# Supplementary Note: Side-Chain Swaps in a Helical Minibinder Against a STAS/SEC14 Domain Protein

## The target surface and the starting design

The surface covered by the binder is a mixed one: exposed greasy side chains sit among polar loop residues, with a cluster of arginines along one helix and an acidic residue at the far edge. It belongs to a STAS/SEC14 domain-containing protein from Sphingomonadaceae. The binder is a 79-residue minibinder that meets this surface with its helices 2 and 3. Every structure here, and every gain, loss or tie, is a computational estimate, not a measurement.

Target sequence: MISITSDKSRSLLIAQMSGFFEPTDVQRFSDEKDAAVAAMGLGSGEYYMLVNTEGCVIQSQEVVATFMRVILQSPFRSRRLAVVRNDNLTRLQTRRILSVRDEAEMFASMTEAEQWLFDAPVERRVALG

Starting binder sequence: MSEEEREEIEELLEAIMEQLEEGKEEGELSEEDFQEFKEFAEELLEISKSPEELIRDLRQFLSMIKRFREYRRERKAAQ

Modelled complex:
Amino acid sequence: MISITSDKSRSLLIAQMSGFFEPTDVQRFSDEKDAAVAAMGLGSGEYYMLVNTEGCVIQSQEVVATFMRVILQSPFRSRRLAVVRNDNLTRLQTRRILSVRDEAEMFASMTEAEQWLFDAPVERRVALG
Amino acid sequence: MSEEEREEIEELLEAIMEQLEEGKEEGELSEEDFQEFKEFAEELLEISKSPEELIRDLRQFLSMIKRFREYRRERKAAQ
């Protein structure tokens, strides 16, 4: 299961992830995330992404590859991406997925993740035409 | 590390490999899944901080492999 909520006041998207995925679940999540960025009226580099994976298990290699692909192909990239992991087992898969972009880190808690995210303010450029 | 801990670690590793080999033979794991999960077992040996932590991590991994195989069987049955 993957769900997304937004906090417009902080330009923040929060995803909750649990259980086993199929490649189509990952693609749907990516599409929903892109729609949520657009709904906030924000562009690439103008929002933060926080992913809580406390309910996740080890995923198939196909699913791992799909996560990497959607991160690389999305038209919207967050200013920072924080992933909350709480076990050694799934940390290895997450590190591989996050290797495809900069400004992405893993944390043991939601509190640490939020602190890191907001230590780098987003740039809002009025002159972007 | 105690003799009991060493024996349990060896037993868990054997059980993990048996699950991975059986899962690949039954079509529940792709070749890529098999290689990745085998590497996870090796990495846990390197990153776990104590025999107690390693045993906990290996038990969790064995449980997760069994759950992965069951999920894949259920997906195949639904097709």
């Amino acid at each position: 299961m993957i769900s997304i909520t937004s906090d417009k006041s902080r330009s923040l998207l929060i995803a909750q992830m649990s259980g086993f995925f199929e490649p189509t679940d990952v693609q749907r999540f990516s599409d929903e995330k892109d729609a949520a960025v657009a709904a906030m009226g924000l562009g690439s580099g103008e929002y933060y992404m926080l992913v809580n994976t406390e309910g996740c298990v080890i995923q198939s290699q196909e699913v791992v590859a799909t996560f990497m692909r959607v991160i690389l192909q999305s038209p919207f990239r967050s200013r920072r991406l924080a992933v909350v992991r709480n076990d050694n087992l799934t940390r290895l898969q997450t590190r591989r997925i996050l290797s495809v972009r900069d400004e992405a880190e893993m944390f043991a808690s939601m509190t640490e993740a939020e602190q890191w995210l907001f230590d780098a303010p987003v740039e809002r450029r009025v002159a972007l035409g | 590390m105690s003799e009991e801990e060493r024996e349990e670690i060896e037993e868990l590793l054997e059980a993990i490999m048996e699950q991975l080999e059986e899962g690949k033979e039954e079509g529940e794991l792709s070749e890529e899944d098999f290689q990745e999960f085998k590497e996870f077992a090796e990495e846990l040996l390197e990153i776990s901080k104590s025999p107690e932590e390693l045993i906990r991590d290996l038990r969790q991994f064995l449980s997760m492999i069994k759950r992965f195989r069951e999920y894949r069987r259920e997906r195949k049955a639904a097709q």

In the starting model, binder helix 2 runs over target Gln61, Ile58, Leu92 and the arginines Arg95 and Arg96. Binder helix 3 covers target Leu89, Val57, Phe20 and Glu22. Each variant below is compared with the reference, meaning the best design so far; the starting design is the first reference.

## E36A and M64Q

This variant makes two swaps in the binder, E36A in helix 2 and M64Q in helix 3. Together they are predicted to leave the binder a stronger binder, and the variant becomes the reference. Glu36 forms a salt bridge with target Arg96; Ala36 gives that up and rests on target Gln61. Met64 lies against target Val57 and Leu89, while Gln64 keeps both, adds Ile58 and hydrogen-bonds to the backbone of Ile58. The polar gain at 64 may outweigh the lost salt bridge, but the two swaps are not separated.

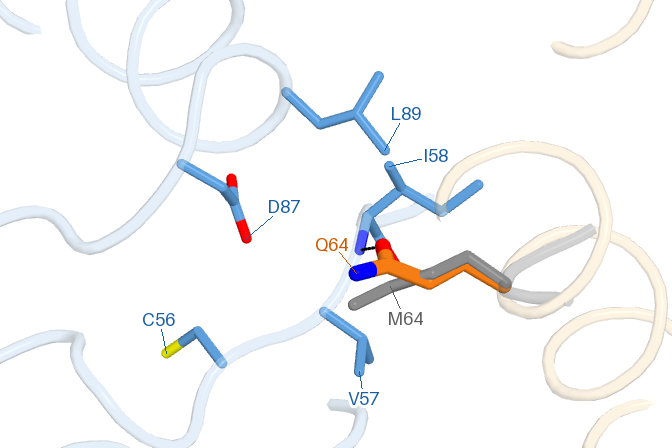
M64Q, with the old side chain gray, the new one orange and the target's residues, including Val57, Ile58 and Leu89, blue. Dashes in these pictures mark polar contacts in a single prediction; the description keeps to bonds found in a majority of the models.

## D33Y

This variant changes one helix 2 residue of the binder, D33Y. Checked in silico, the swap looks like a large binder downgrade, so the reference stays. Asp33 sits against target Ser60 and hydrogen-bonds to the backbone of target Gln61. With Tyr33 the model no longer places the residue reliably, so there are no new contacts to read. A likely reason is that a bulky aromatic ring does not fit where a small acidic side chain did.

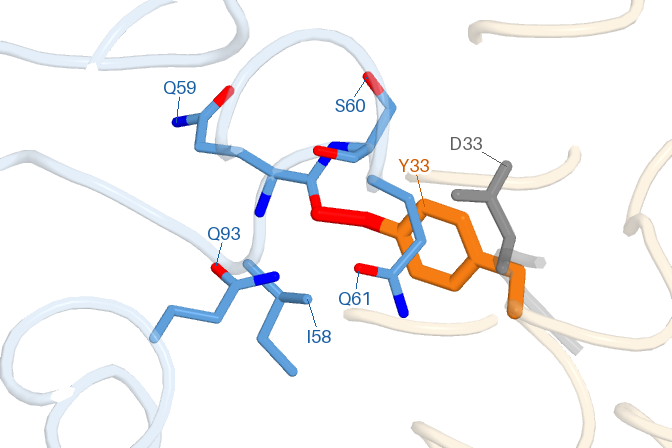
D33Y, drawn with target residues Ile58, Ser60 and Gln61.

## E32Q and D33Q

Here two neighbouring acids in binder helix 2 become amides, E32Q and D33Q. Summary for the pair: a predicted setback, and a large one. The reference is kept. Before the swaps, Glu32 lies on target Gln61, and Asp33 touches target Ser60 and hydrogen-bonds to the backbone of Gln61. Afterwards neither glutamine has a dependable modelled position. Losing two negative charges at once may matter, but the contacts cannot say which swap does the harm.

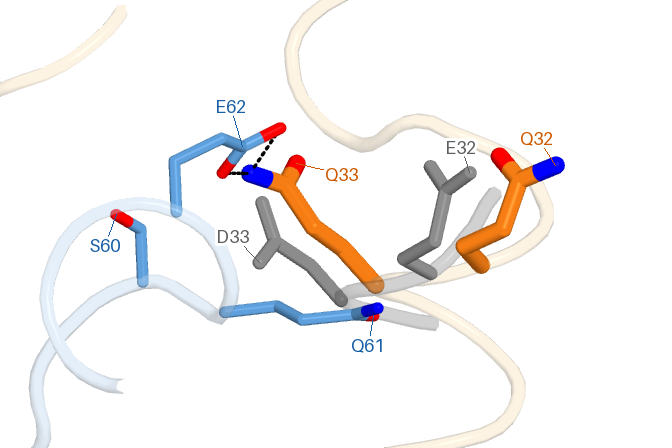
E32Q and D33Q, drawn with target residues Ser60, Gln61 and Glu62.

## E43Y and D57N

This variant pairs E43Y in binder helix 2 with D57N in helix 3. If both go ahead, the reference is predicted to remain the better binder of the target, and it is retained. Glu43 lies along target Leu92, whereas Tyr43 only grazes Asn88, Arg91 and Arg95. Asp57 hydrogen-bonds to target Asn88; Asn57 loses that bond and makes only slight contact with Asn88 and Leu89. Binder Ile47 and Gln60 also lose contacts, with Leu92 and Asp87. Weaker contact at both sites fits the result, with the blame unassigned.

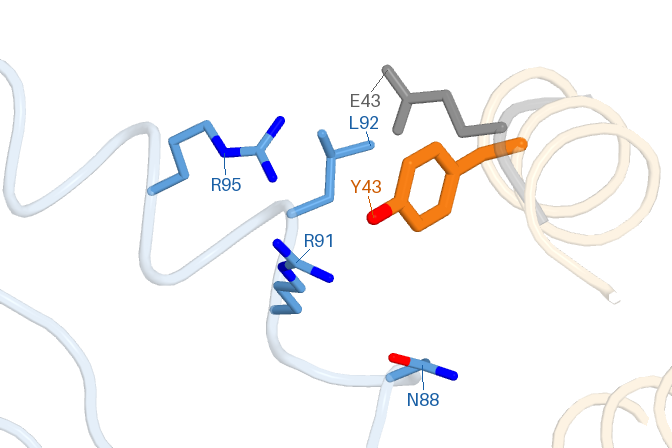
E43Y, drawn with target residues Asn88, Arg91, Leu92 and Arg95.

## F37D and Q64H

The swaps are F37D in binder helix 2 and Q64H in helix 3. In silico, the pair should lower affinity for the target, and by a wide margin; the reference is unchanged. Phe37 rests on target Ile58, but Asp37 holds no lasting contact with the target. Gln64 touches target Val57, Ile58 and Leu89 and bonds to the backbone of Ile58; His64 keeps only the contact with Ile58. Putting a charge where a greasy ring met isoleucine is a plausible cause, though the change at 64 could contribute.

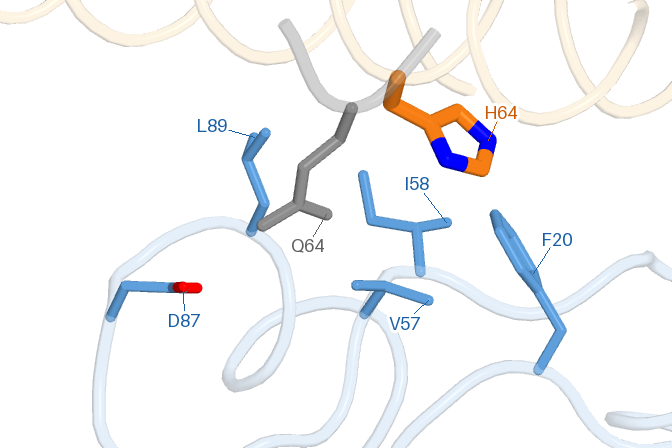
Q64H, drawn with target residues Val57, Ile58 and Leu89.

## D33T and A36G

Both swaps, D33T and A36G, fall in binder helix 2. The thing to know about them is that together they are predicted to weaken the interaction with the target, so the reference stands. Thr33 keeps Asp33's contact with target Ser60 and its hydrogen bond to the backbone of Gln61, and adds one to Glu62. Gly36 has no side chain and barely meets target Gln61, where Ala36 sat firmly. Binder Ile47 also leaves target Asn88. The smaller contact at 36 may count, but the extra hydrogen bond leaves the result only partly explained.

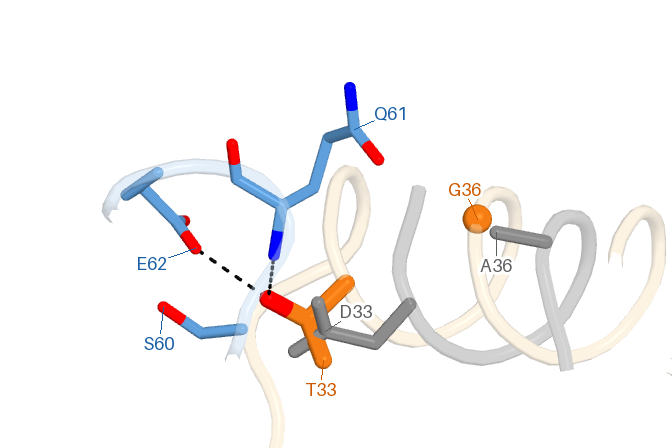
D33T and A36G, drawn with target residues Ser60, Gln61 and Glu62.

## E43A and R75L

This variant combines E43A in binder helix 2 with R75L near the end of helix 3. It is predicted to leave the binder an equally good binder, and the reference is not replaced. Ala43 still lies against target Leu92, as Glu43 does. Arg75 forms a salt bridge with target Glu22, while Leu75 hardly reaches that residue. The tie suggests that this salt bridge adds little, unless the swap at 43 offsets its loss.

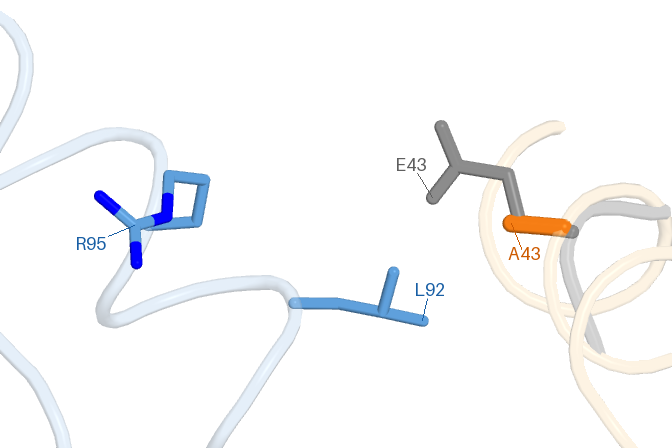
E43A, drawn with target residues Leu92 and Arg95.

## A36M and R75K

The swaps here are A36M in binder helix 2 and R75K in helix 3. Checked in silico, the pair looks like a binder upgrade and is carried forward as the new reference. Ala36 reaches only target Gln61; Met36 covers Ser60, Gln61, Val64 and Arg96. Lys75 stays against target Glu22 but without the salt bridge that Arg75 makes. The larger greasy surface at 36 is the likelier source of the gain, although no variant tests it alone.

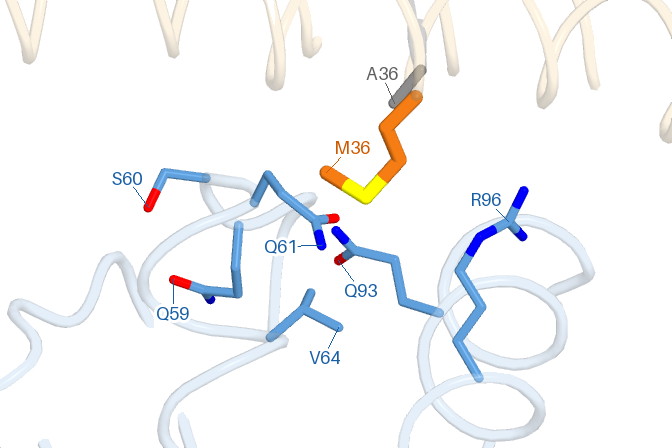
A36M, drawn with target residues Ser60, Gln61, Val64 and Arg96.

## Q35K

This variant makes a single swap in binder helix 2, Q35K. Summary for Q35K: a neutral change, by prediction, and the reference stays. Neither Gln35 nor Lys35 keeps any steady contact with the target. A residue this far from the surface would be expected to matter little, even when it gains a positive charge.

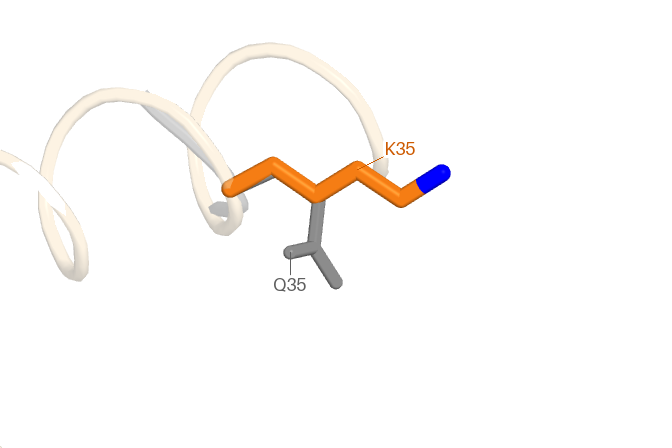
Q35K, with no target residue close enough to be drawn.

## E39A and E53Q

Two acids are replaced, E39A in binder helix 2 and E53Q in helix 3. If both go ahead, the reference is predicted to be matched as a binder of the target, and it keeps its place. Glu39 forms a salt bridge with target Arg96, which Ala39 only brushes. Glu53 and Gln53 alike make slight contact with target Asn88. The salt bridge at 39 therefore seems dispensable in this pairing.

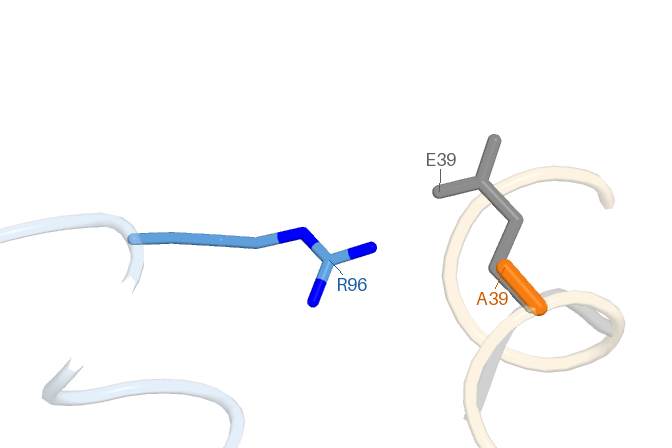
E39A, drawn with target residue Arg96.

## F40R

One residue of binder helix 2 changes, F40R. In silico, the swap should lower affinity for the target severely, and the reference is kept. Phe40 covers target Leu92, Gln93 and Arg96. Arg40 holds on to Leu92 but brings its positive charge close to that of Arg96. Nearby, binder Met36 loses target Val64 and Arg96, and Glu43 loses its salt bridge with Arg96. Repulsion between like charges is the simplest explanation.

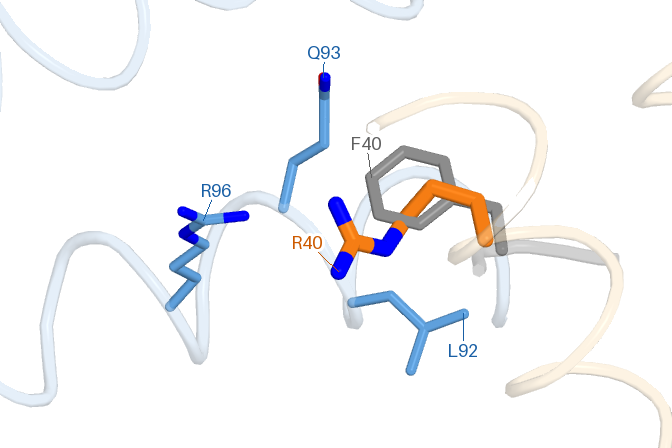
F40R, drawn with target residues Leu92, Gln93 and Arg96.

## F40R and R67V

This variant joins F40R in binder helix 2 to R67V in helix 3. The thing to know about the pair is that it is predicted to weaken the interaction with the target greatly; the reference does not change. Arg40 again keeps target Leu92 and crowds the like charge of Arg96, while Met36 again loses Val64 and Arg96. Val67 rests on target Phe20, just as Arg67 does. Since F40R is also predicted to be very harmful alone, it probably accounts for much of the loss, and the effect of R67V stays hidden.

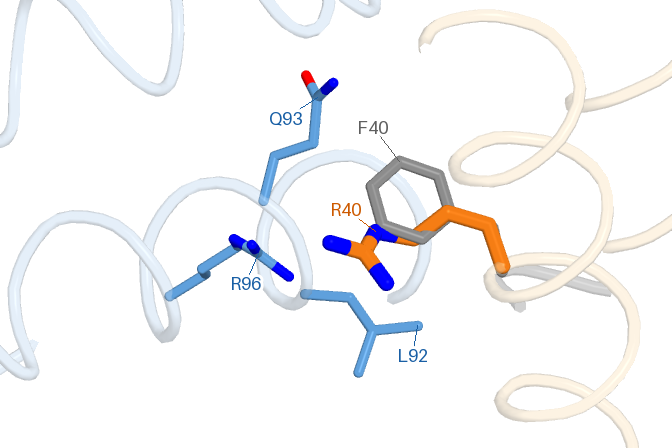
F40R in the variant that also carries R67V, drawn with target residues Leu92, Gln93 and Arg96.

## M36E and Y71L

The swaps are M36E in binder helix 2 and Y71L in helix 3. They are predicted to leave the binder a far weaker binder, so the reference remains. Glu36 gains a salt bridge with target Arg96 and keeps Gln61, but gives up Ser60 and Val64. Leu71 still touches target Phe20 yet loses Tyr71's hydrogen bond to Glu22. One new salt bridge apparently does not repay these losses, whose shares cannot be separated.

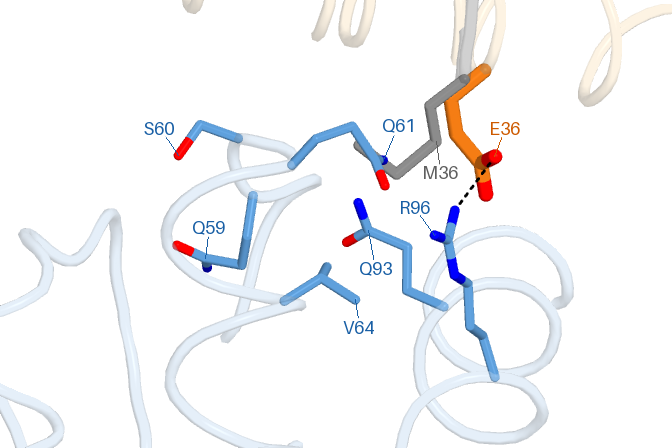
M36E, drawn with target residues Ser60, Gln61, Val64 and Arg96.

## E32D

This variant shortens one acid in binder helix 2, E32D. Checked in silico, the swap looks like a wash, and the reference stays. Glu32 and Asp32 both lie against target Gln61. Charge and contact are preserved, which probably explains why the shorter side chain is tolerated.

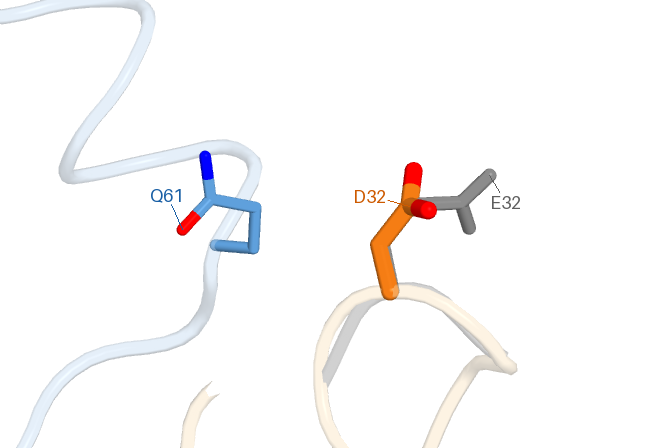
E32D, drawn with target residue Gln61.

## E32V and F37M

Both swaps, E32V and F37M, are in binder helix 2. Summary for the pair: a predicted setback, with the reference retained. Val32 still meets target Gln61 but carries no charge. Met37 only skims target Ile58, where Phe37 sits squarely. Binder Met36 also loses target Val64 and Arg96. The thinner contact at Ile58 is a reasonable suspect, but the lost charge at 32 cannot be excluded.

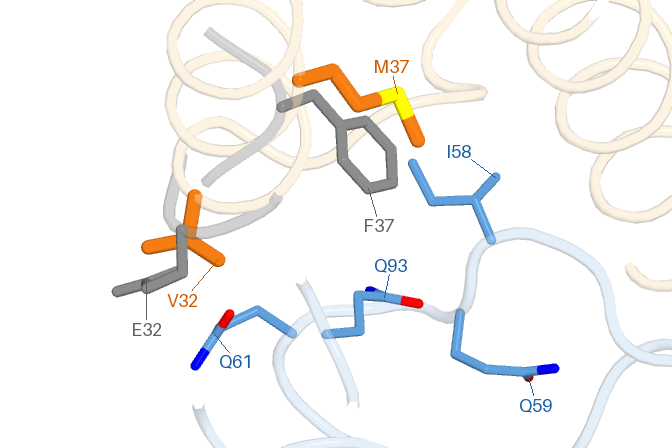
E32V and F37M, drawn with target residues Ile58, Gln61 and Gln93.

## F40M

A single swap in binder helix 2, F40M, defines this variant. If it goes ahead, the reference is predicted to be outperformed as a binder of the target, so this variant becomes the reference. Met40 keeps Phe40's contacts with target Leu92 and Gln93, adds Leu89 and drops Arg96. Elsewhere, binder Ile47 gains target Arg91, and Glu53 gains a hydrogen bond to target Asn88. A flexible, greasy side chain seems to suit the leucines here better than an aromatic ring.

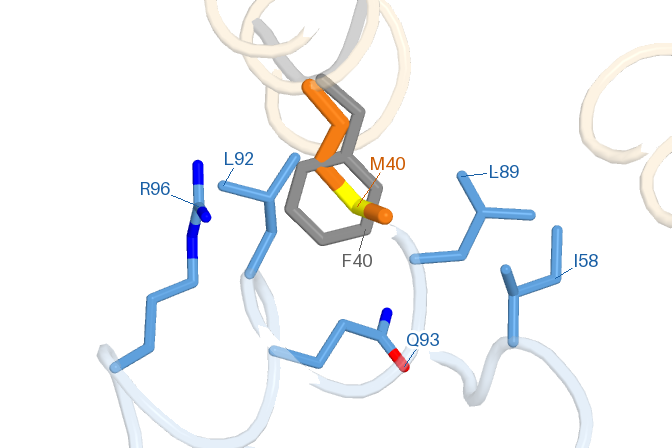
F40M, drawn with target residues Leu89, Leu92, Gln93 and Arg96.

## D33N and E53D

This variant pairs D33N in binder helix 2 with E53D in helix 3. In silico, the two should not alter affinity for the target, and the reference is kept. Asn33 retains target Ser60 and the hydrogen bond to the backbone of Gln61. Asp53 loses Glu53's hydrogen bond to target Asn88 and has no lasting contact. Keeping the bond at 33 may be what holds the design level.

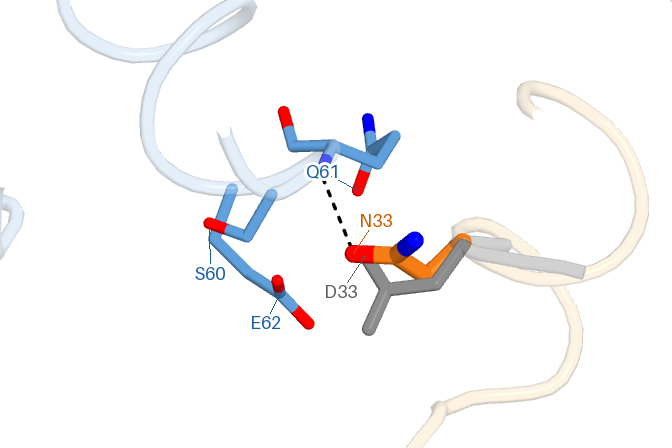
D33N, drawn with target residues Ser60, Gln61 and Glu62.

## D33E and M36E

Two swaps in binder helix 2 are combined, D33E and M36E. The thing to know about them is that together they are predicted to weaken the interaction with the target severely, leaving the reference in place. Glu33 merely grazes target Ser60 and loses the hydrogen bond to the Gln61 backbone. Glu36 forms a salt bridge with target Arg96 but loses all of Met36's other contacts. Binder Glu39 and Glu43 lose salt bridges with Arg96 and Arg95. Keeping the charge at 33 is evidently not enough when the contact goes, though the shares remain unknown.

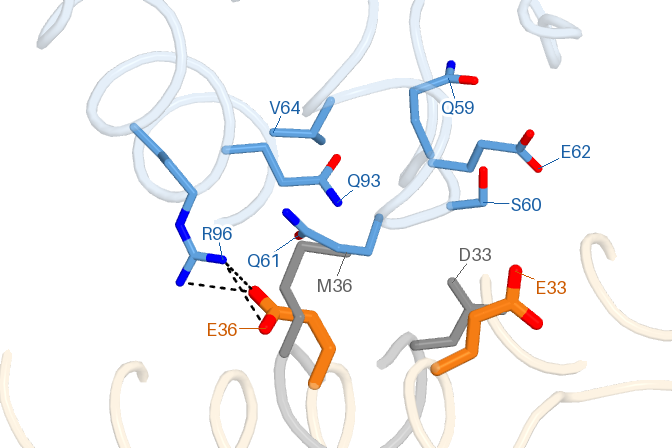
D33E and M36E, drawn with target residues Ser60, Gln61, Val64 and Arg96.

## The final design

The best design overall is the F40M variant, which differs from the start by E36M, F40M, M64Q and R75K. It is predicted to be a far stronger binder than the starting design, and its interface is modelled with confidence.

Final binder sequence: MSEEEREEIEELLEAIMEQLEEGKEEGELSEEDFQMFKEMAEELLEISKSPEELIRDLRQFLSQIKRFREYRREKKAAQ

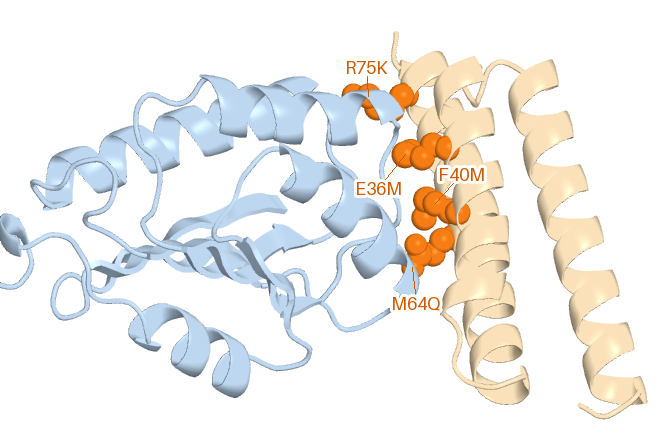
The whole final complex, with the target pale blue, the binder pale orange and the side chains that differ from the start shown as orange spheres.

## What this target wants from a binder

The predictions favor a greasy stripe on binder helix 2. Position 40 wants an uncharged, flexible side chain over target Leu89 and Leu92: Met is favored over Phe, and Arg, close to target Arg96, is to be avoided. Position 36 appears to want Met, while Glu appears only in losing pairs once Met is there. Position 37 probably wants Phe against target Ile58.

Position 33 needs a small polar side chain that bonds to the Gln61 backbone. Asp does this, and Asn appears tolerated; Tyr is strongly disfavored, and Gln and Glu fare badly in pairs. Thr keeps the bond but sits in a losing pair, so the bond alone may not suffice. At 32, either acid serves.

On helix 3, Gln64 seems useful for reaching Val57, Ile58 and Leu89, and Asp57 and Tyr71 are best kept for their hydrogen bonds, though each was tested only in pairs. The salt bridges at 39 and 75 look expendable. Overall, the predictions favor close greasy contact and a few well-placed hydrogen bonds over extra charge pairs at the edge.